User: What surface does this nanobody cover on its target, a Spirochaetaceae SUF system NifU family Fe-S cluster assembly protein?

Target: MSLYKETLMKHFRDPQFKRELTNYQEMEDGVNPSCGDNITLYLNKNDNIIEEISFTGNGCAISMASADILCSIITKTTDPKAVILEFIQMITGGDITFKDDLEVLNVFKEMQNFPARRSCAILPWKTLEKVLS

Starting nanobody: QVQLQESGGGLVQAGSSLRLACAATGSTDFLDAMGWYRQAPGKQRGMVAIIYANDNTNYADSVKGRFTISRDNAKNTVYLQMNSLKPEDTATYYCHARDLLSGPSSADEYNYWGQGTQVTVSS

Predicted complex (target, then binder):
């Protein structure tokens, strides 16, 4: 019943990807104007594949957990731009279900019920979209 | 769905110490922050100290070095150790807790407040 909240709290309390990479190729800052949450992504990529990614930042549990979860799965796809689009569509009301290595993203479906939290969940994904454009 | 009960307030002389406690009951597993706010007569409620679920803390400048917030997770209780109390610390102290689903506004659903405990510091 509260599995999504348990997952979000785990990634907020004990993030696995919250650090600055020592040898990053690219970085990008993102700020949520609604609440002032901020994030910086650090990444290494080769063509369409993100090989290594991490984040730093300050913000609510949802934006920080979203960043940690993003970092944990985005290296497992060969089409990160498509995953970003699908994630944002899911948050904004789309009927999208992630499979296999991306299945953890489904915990964010509950954010459809909390429109005020949508921008928190999307922040790291919009930041990544910026650096990949 | 969260109830907060403050204790530990009172009347003390300047320079004394007090320790406030706030026990949380109910659906406490998903609180992402707990803390203390205070309100003196004629003033707006202001932040004193916050402890986050990731153990980060934040303090108002006026209490840094004198007040310490801590948490006992086994008891779902947050403490405010108040040292070197001054007359300007006189206020009603409110426990606050925030669910991870709370919106940007502190007045929104999923923000919980205690009833307050009075701290009075005489000179």
């Amino acid at each position: 019943m509260s599995l999504y909240k348990e997952t979000l709290m785990k990634h907020f309390r004990d993030p696995q990807f919250k650090r600055e990479l020592t040898n990053y190729q690219e970085m990008e800052d993102g700020v949520n104007p609604s609440c002032g949450d901020n994030i910086t992504l650090y990444l290494n990529k080769n063509d369409n594949i993100i090989e290594e990614i991490s984040f730093t930042g300050n913000g609510c549990a949802i934006s920080m957990a979203s960043a940690d979860i993003l970092c944990s799965i985005i290296t497992k796809t060969t089409d990160p731009k498509a995953v970003i689009l699908e994630f944002i569509q899911m948050i904004t009301g789309g009927d999208i279900t992630f499979k296999d290595d991306l299945e953890v993203l489904n915990v964010f479906k509950e954010m459809q019920n909390f429109p005020a939290r949508r921008s928190c969940a999307i922040l790291p994904w919009k930041t990544l979209e910026k650096v990949l454009s | 769905q969260v109830q907060l009960q403050e204790s530990g307030g009172g009347l003390v002389q300047a320079g004394s110490s007090l320790r406030l406690a706030c026990a949380a009951t109910g659906s406490t597993d998903f609180l992402d922050a707990m803390g203390w706010y205070r309100q003196a007569p004629g003033k707006q409620r202001g932040m004193v100290a916050i402890i986050y679920a990731n153990d980060n803390t934040n303090y108002a400048d006026s209490v840094k070095g004198r007040f310490t917030i801590s948490r006992d997770n086994a008891k779902n209780t947050v403490y405010l150790q108040m040292n070197s109390l001054k007359p300007e610390d006189t206020a009603t102290y409110y426990c606050h807790a925030r669910d991870l689903l709370s919106g940007p506004s502190s007045a929104d659903e999923y923000n919980y407040w205690g009833q307050g405990t009075q701290v009075t510091v005489s000179s």

Advisor: It covers a mostly helical patch, where the target's L8, M9, F12, A61, I62 and F114 offer nonpolar surface beside its charged K5 and R117. Nanobody numbering is sequential along the chain. All structures and effects here come from computation, and none has been confirmed by experiment.

User: How does the nanobody fare with A53V+L101Q+P104S?

Advisor: This candidate is predicted to be strongly deleterious, and it cannot be placed reliably. Originally, A53 meets target F12, L101 lies against target K5 and F114, and P104 is peripheral. A polar glutamine may suit L101's site poorly, but no mutation is isolated.

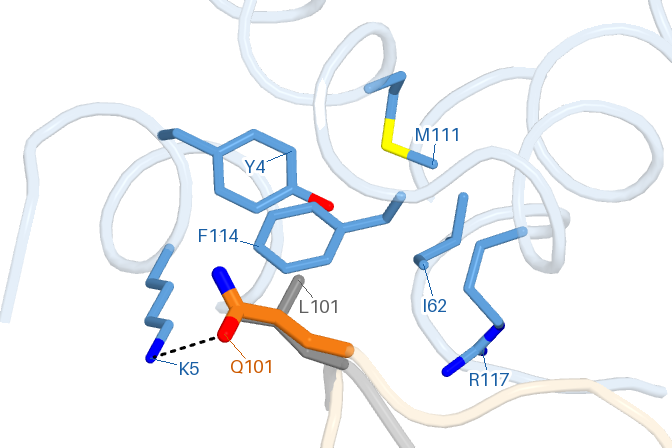
L101Q near target K5, F114 and R117, with old side chains gray, new ones orange and target residues blue. Dashes in these pictures mark polar contacts in a single prediction; the text follows the consensus of the predictions, so the two can differ.

User: What about N54E, in CDR2?

Advisor: It is computed to be highly unfavorable, with no dependable pose. N54 rests against target F12, so a charge beside that ring may be costly.

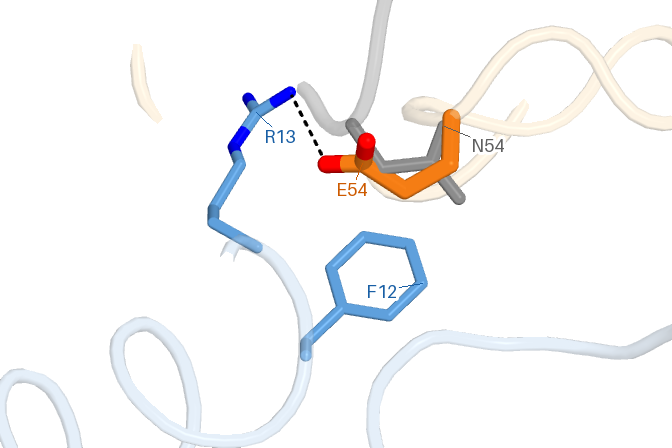
N54E beside target F12 and R13.

User: And L100F+G103T+P104G, in CDR3?

Advisor: The combination is predicted to be very deleterious, leaving the pose uncertain. L100 nestles among target K5, L8, M9, A61 and I62, where a ring might not fit. G103 and P104 only graze the target, but replacing them could reshape the loop.

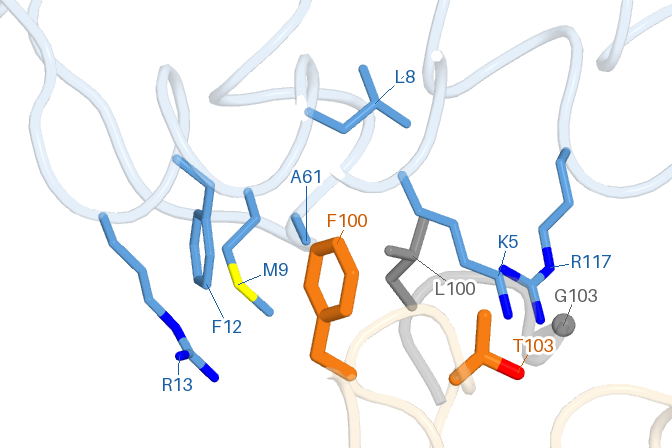
L100F and G103T with target L8, M9, A61 and R117.

User: What does F30L+L31W do in CDR1?

Advisor: It is computed to be markedly unfavorable, and no trustworthy pose emerges. F30 covers target K5, E6 and M9, while L31 just brushes M9. Either the lost ring or the added bulk could be responsible.

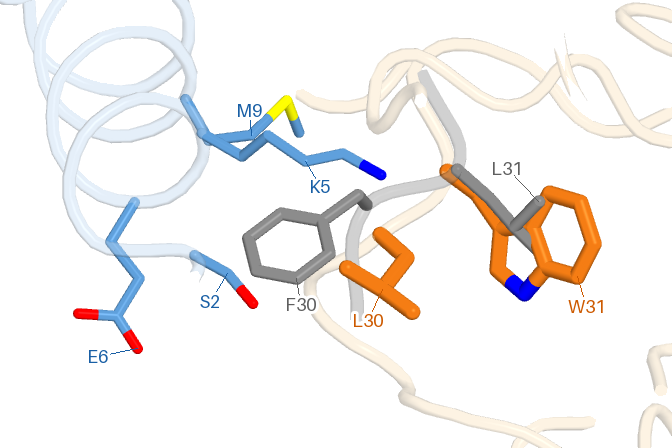
F30L and L31W, laid onto the earlier pose, near target K5, E6 and M9.

User: How about L100I+Y110G?

Advisor: Together they are predicted to be neutral, so the starting design stays. Isoleucine keeps leucine's backbone hydrogen bond to target R117 and its nonpolar contacts except target I62. Glycine gives up Y110's contact with target F114.

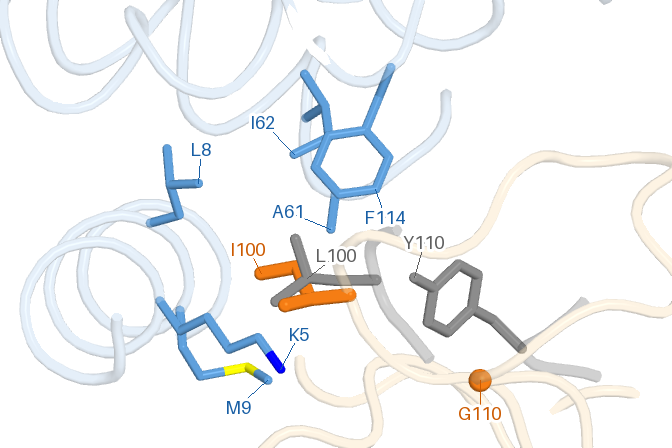
L100I and Y110G with target L8, M9, I62 and F114.

User: And A53V+L100K+Y110R?

Advisor: A large deleterious effect is predicted, without a reliable pose. The old residues touch nonpolar groups, including target F12, L8 and F114. Two new positive charges near target K5 and R117 may be unwelcome, though A53V could also contribute.

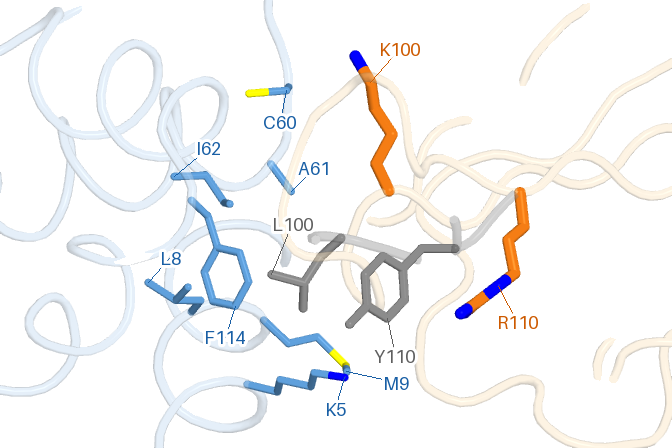
L100K and Y110R with target K5, L8 and F114.

User: What about L100V alone?

Advisor: It is computed to be unfavorable, and the placement becomes uncertain. Valine, one carbon smaller than leucine or isoleucine, may underfill the site around target L8, M9 and A61.

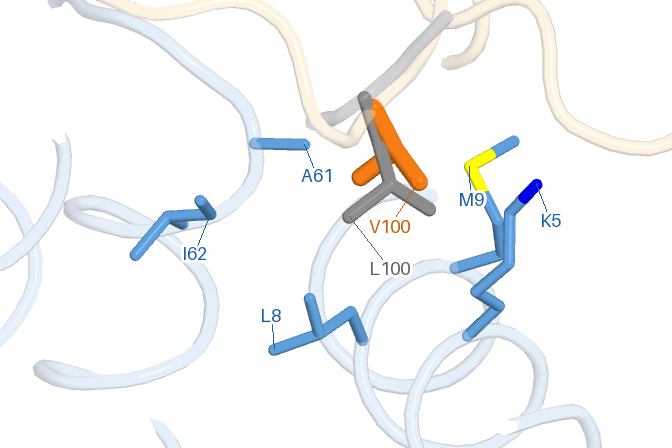
L100V among target L8, M9, A61 and I62.

User: What does Y52W do in CDR2?

Advisor: Y52W is predicted to be strongly beneficial, making this the best design so far. Tyrosine has no consistent target contact, whereas tryptophan reaches target F12 and C60. Its larger ring system probably buries nonpolar surface that was left uncovered.

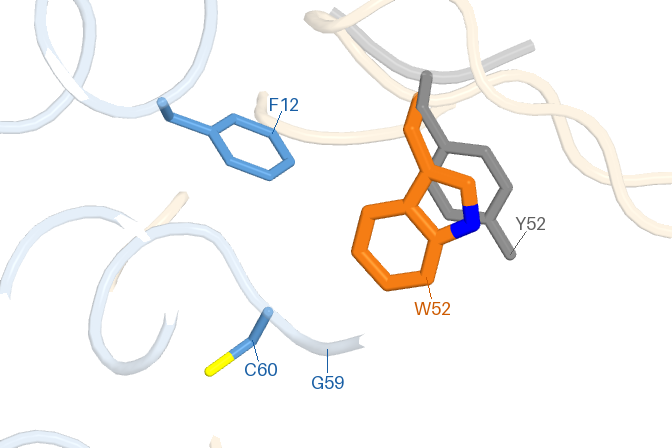
Y52W beside target F12, G59 and C60.

User: With W52 in place, how does L101Y fare?

Advisor: It is predicted to be neutral and is not kept. Tyrosine retains target K5 and F114 and adds I62 and M111, while the binder's L100 gains target L8. Losing the backbone hydrogen bond to target R117 may offset these gains.

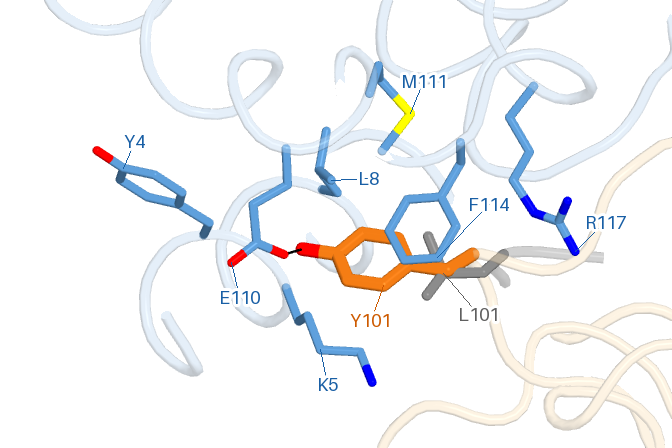
L101Y with target K5, M111, F114 and R117.

User: And L31I+A53E+Y110R?

Advisor: This candidate is computed to be very unfavorable, with its pose unresolved. L31 hardly meets the target, but A53 touches target F12, and Y110 now lies against target F114 and R117. Charges may suit neither site, though their effects cannot be separated.

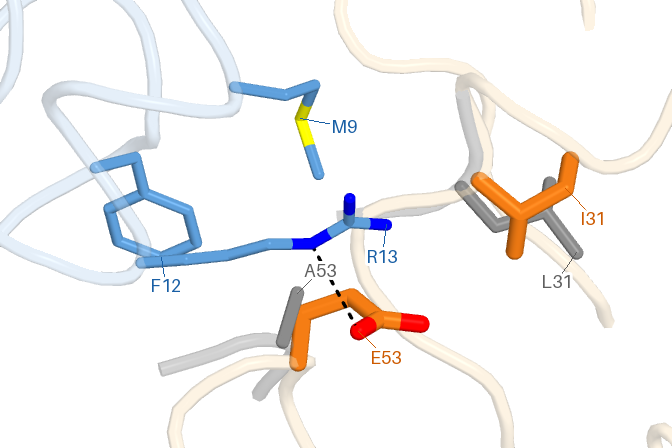
A53E and L31I near target M9, F12 and R13.

User: What about Y110T alone?

Advisor: The mutation is predicted to be deleterious. Threonine loses target F114 and R117, and the binder's D32 loses target F12. The ring seems useful here, although its removal was tolerated alongside L100I before W52 arrived.

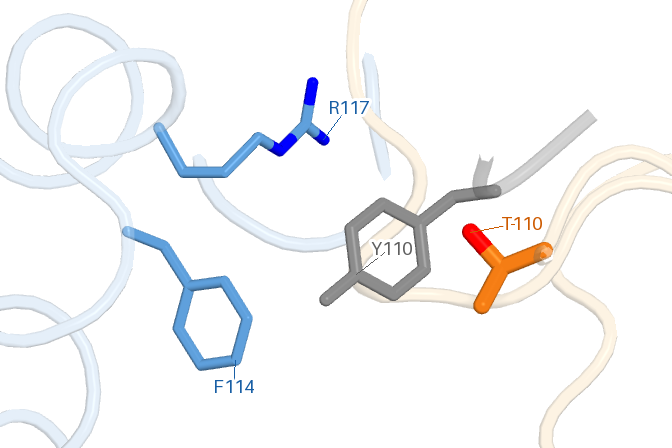
Y110T near target F114 and R117.

User: How does L31E+D32T fare?

Advisor: It is computed to be strongly unfavorable, and the nanobody sits differently. D32 touches target M9, F12 and A61 and hydrogen-bonds to A61's backbone. T32 holds no lasting contact, and E31 merely skims target F12. Losing that hydrogen bond may contribute to the shift.

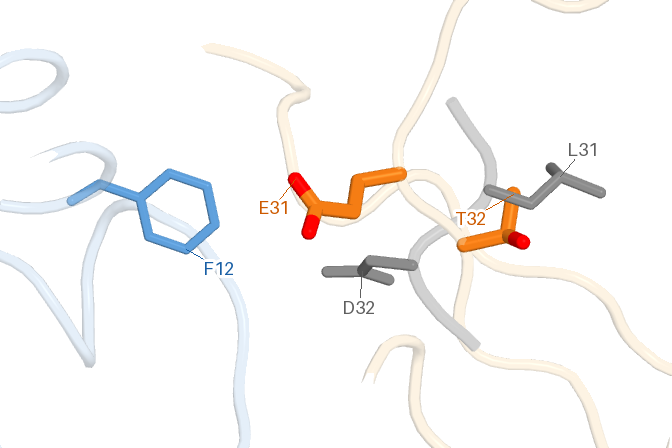
D32T and L31E near target F12, with the old binder superimposed on the variant.

User: And D32E+L100I+L101Y?

Advisor: These are predicted to be beneficial together, and all three enter the best design so far. E32 gives up target M9 and F12 but keeps the A61 hydrogen bond and adds a salt bridge to target R117. I100 adds target L8, A61 and a backbone bond to R117. Y101 loses its own R117 bond but gains target E110 and M111. Both CDR3 mutations appeared in neutral candidates, which points toward E32 without isolating it.

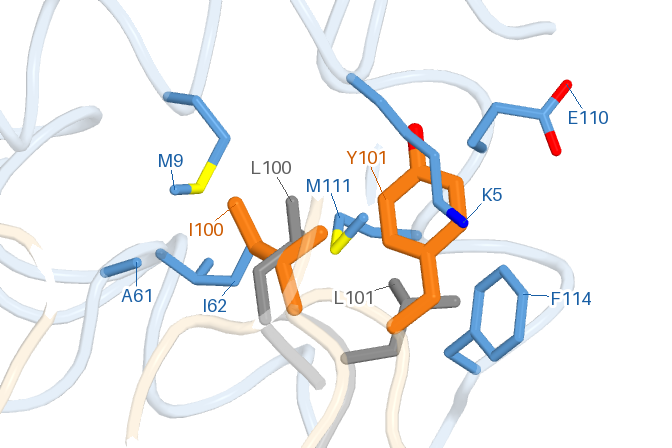
L100I and L101Y with target K5, A61, E110, M111 and F114.

User: From there, what does L31Q+E32D do?

Advisor: The pair is computed to be unfavorable. Q31, like leucine, scarcely reaches target M9. The shorter D32 regains target M9 and F12 but loses the R117 salt bridge, and a new backbone bond from the binder's D29 to target R13 apparently fails to compensate. That fits a preference for glutamate's reach, although Q31 may contribute.

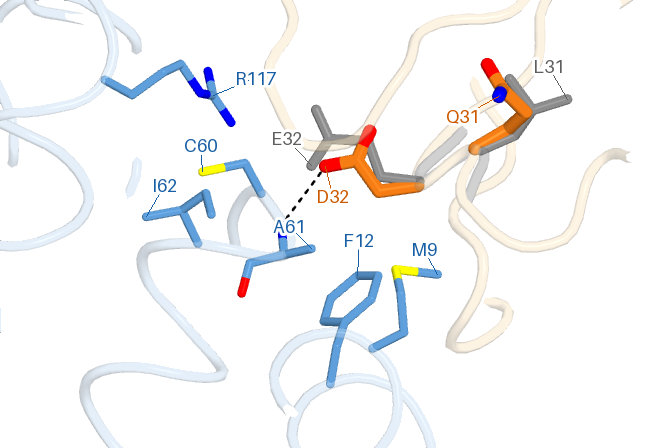
E32D and L31Q with target M9, F12, A61 and R117.

User: What about L31F?

Advisor: A neutral effect is predicted, so L31 stays. Both side chains only brush target M9, leaving the ring little to bury.

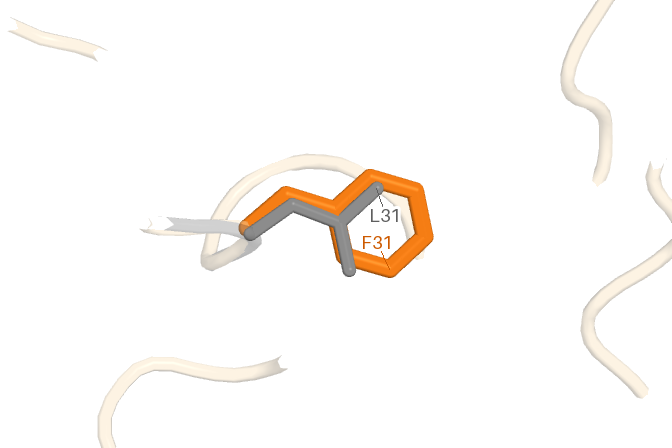
L31F, with no target residue close enough to be drawn.

User: And F30P?

Advisor: F30P is predicted to be deleterious. Phenylalanine spans target S2, K5 and E6, whereas proline touches only target M9. The binder's D29 gains a salt bridge to target K5, and Y101 a hydrogen bond to target E110, but these seem not to replace the ring's coverage.

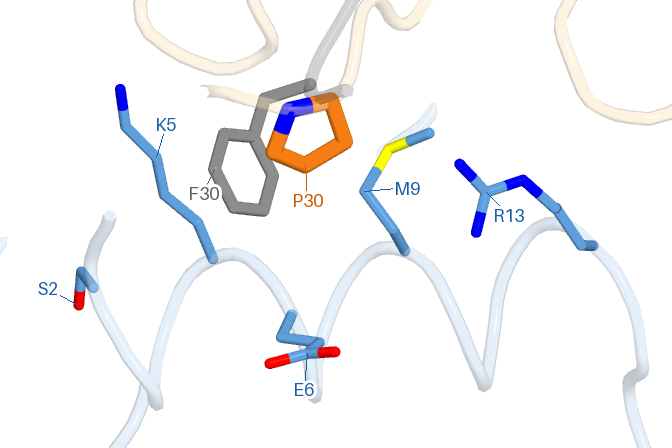
F30P with target S2, K5, E6 and M9.

User: How does S102A+S105A fare in CDR3?

Advisor: It is computed to be favorable, and both mutations are kept. S102 only grazes target R117, while A102 makes a backbone hydrogen bond to it. Position 105 has no persistent target contact either way. The alanines may help position the loop, but neither can be credited alone.

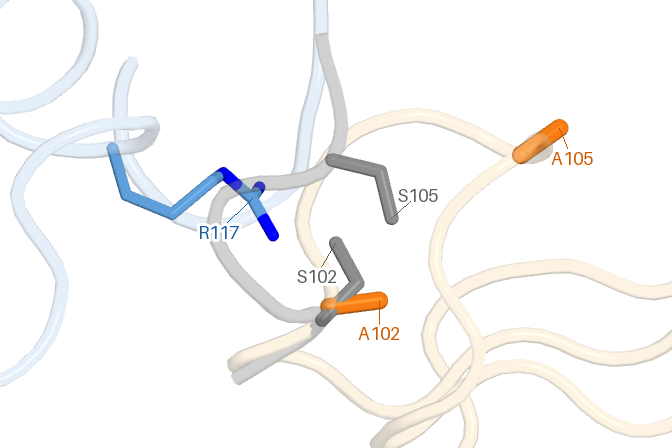
S102A and S105A near target R117.

User: Which design is best overall, and what does this target want?

Advisor: The best carries D32E+Y52W+L100I+L101Y+S102A+S105A. It is predicted to be far better than the start, with a confidently modelled interface.

Final nanobody: QVQLQESGGGLVQAGSSLRLACAATGSTDFLEAMGWYRQAPGKQRGMVAIIWANDNTNYADSVKGRFTISRDNAKNTVYLQMNSLKPEDTATYYCHARDIYAGPASADEYNYWGQGTQVTVSS

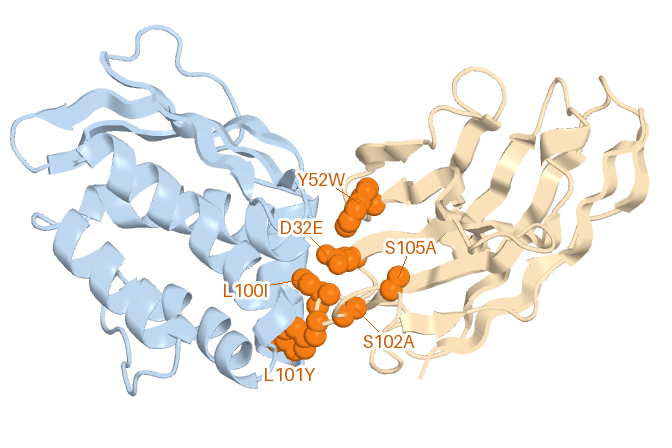
The final complex, with the target pale blue, the binder pale orange and side chains that differ from the start as orange spheres.

The predictions favor tryptophan at binder position 52 against target F12 and C60, the clearest single gain. They favor leucine or isoleucine at 100 among target L8, M9 and A61, and leucine or tyrosine at 101 against target K5 and F114. Aromatic rings suit 30, over the target's first helix, and, less consistently, 110, beside target F114.

Around this core, the favored design pairs the binder's D99 with target K5 and its E32 with target R117, which also takes backbone hydrogen bonds from the binder's I100 and A102. The predictions argue against glutamate at 54, valine at 100, proline at 30 and threonine at 110. With less certainty, since these came in combinations, they also disfavor enlarging A53, putting lysine or phenylalanine at 100 or arginine at 110, and removing the acid at 32.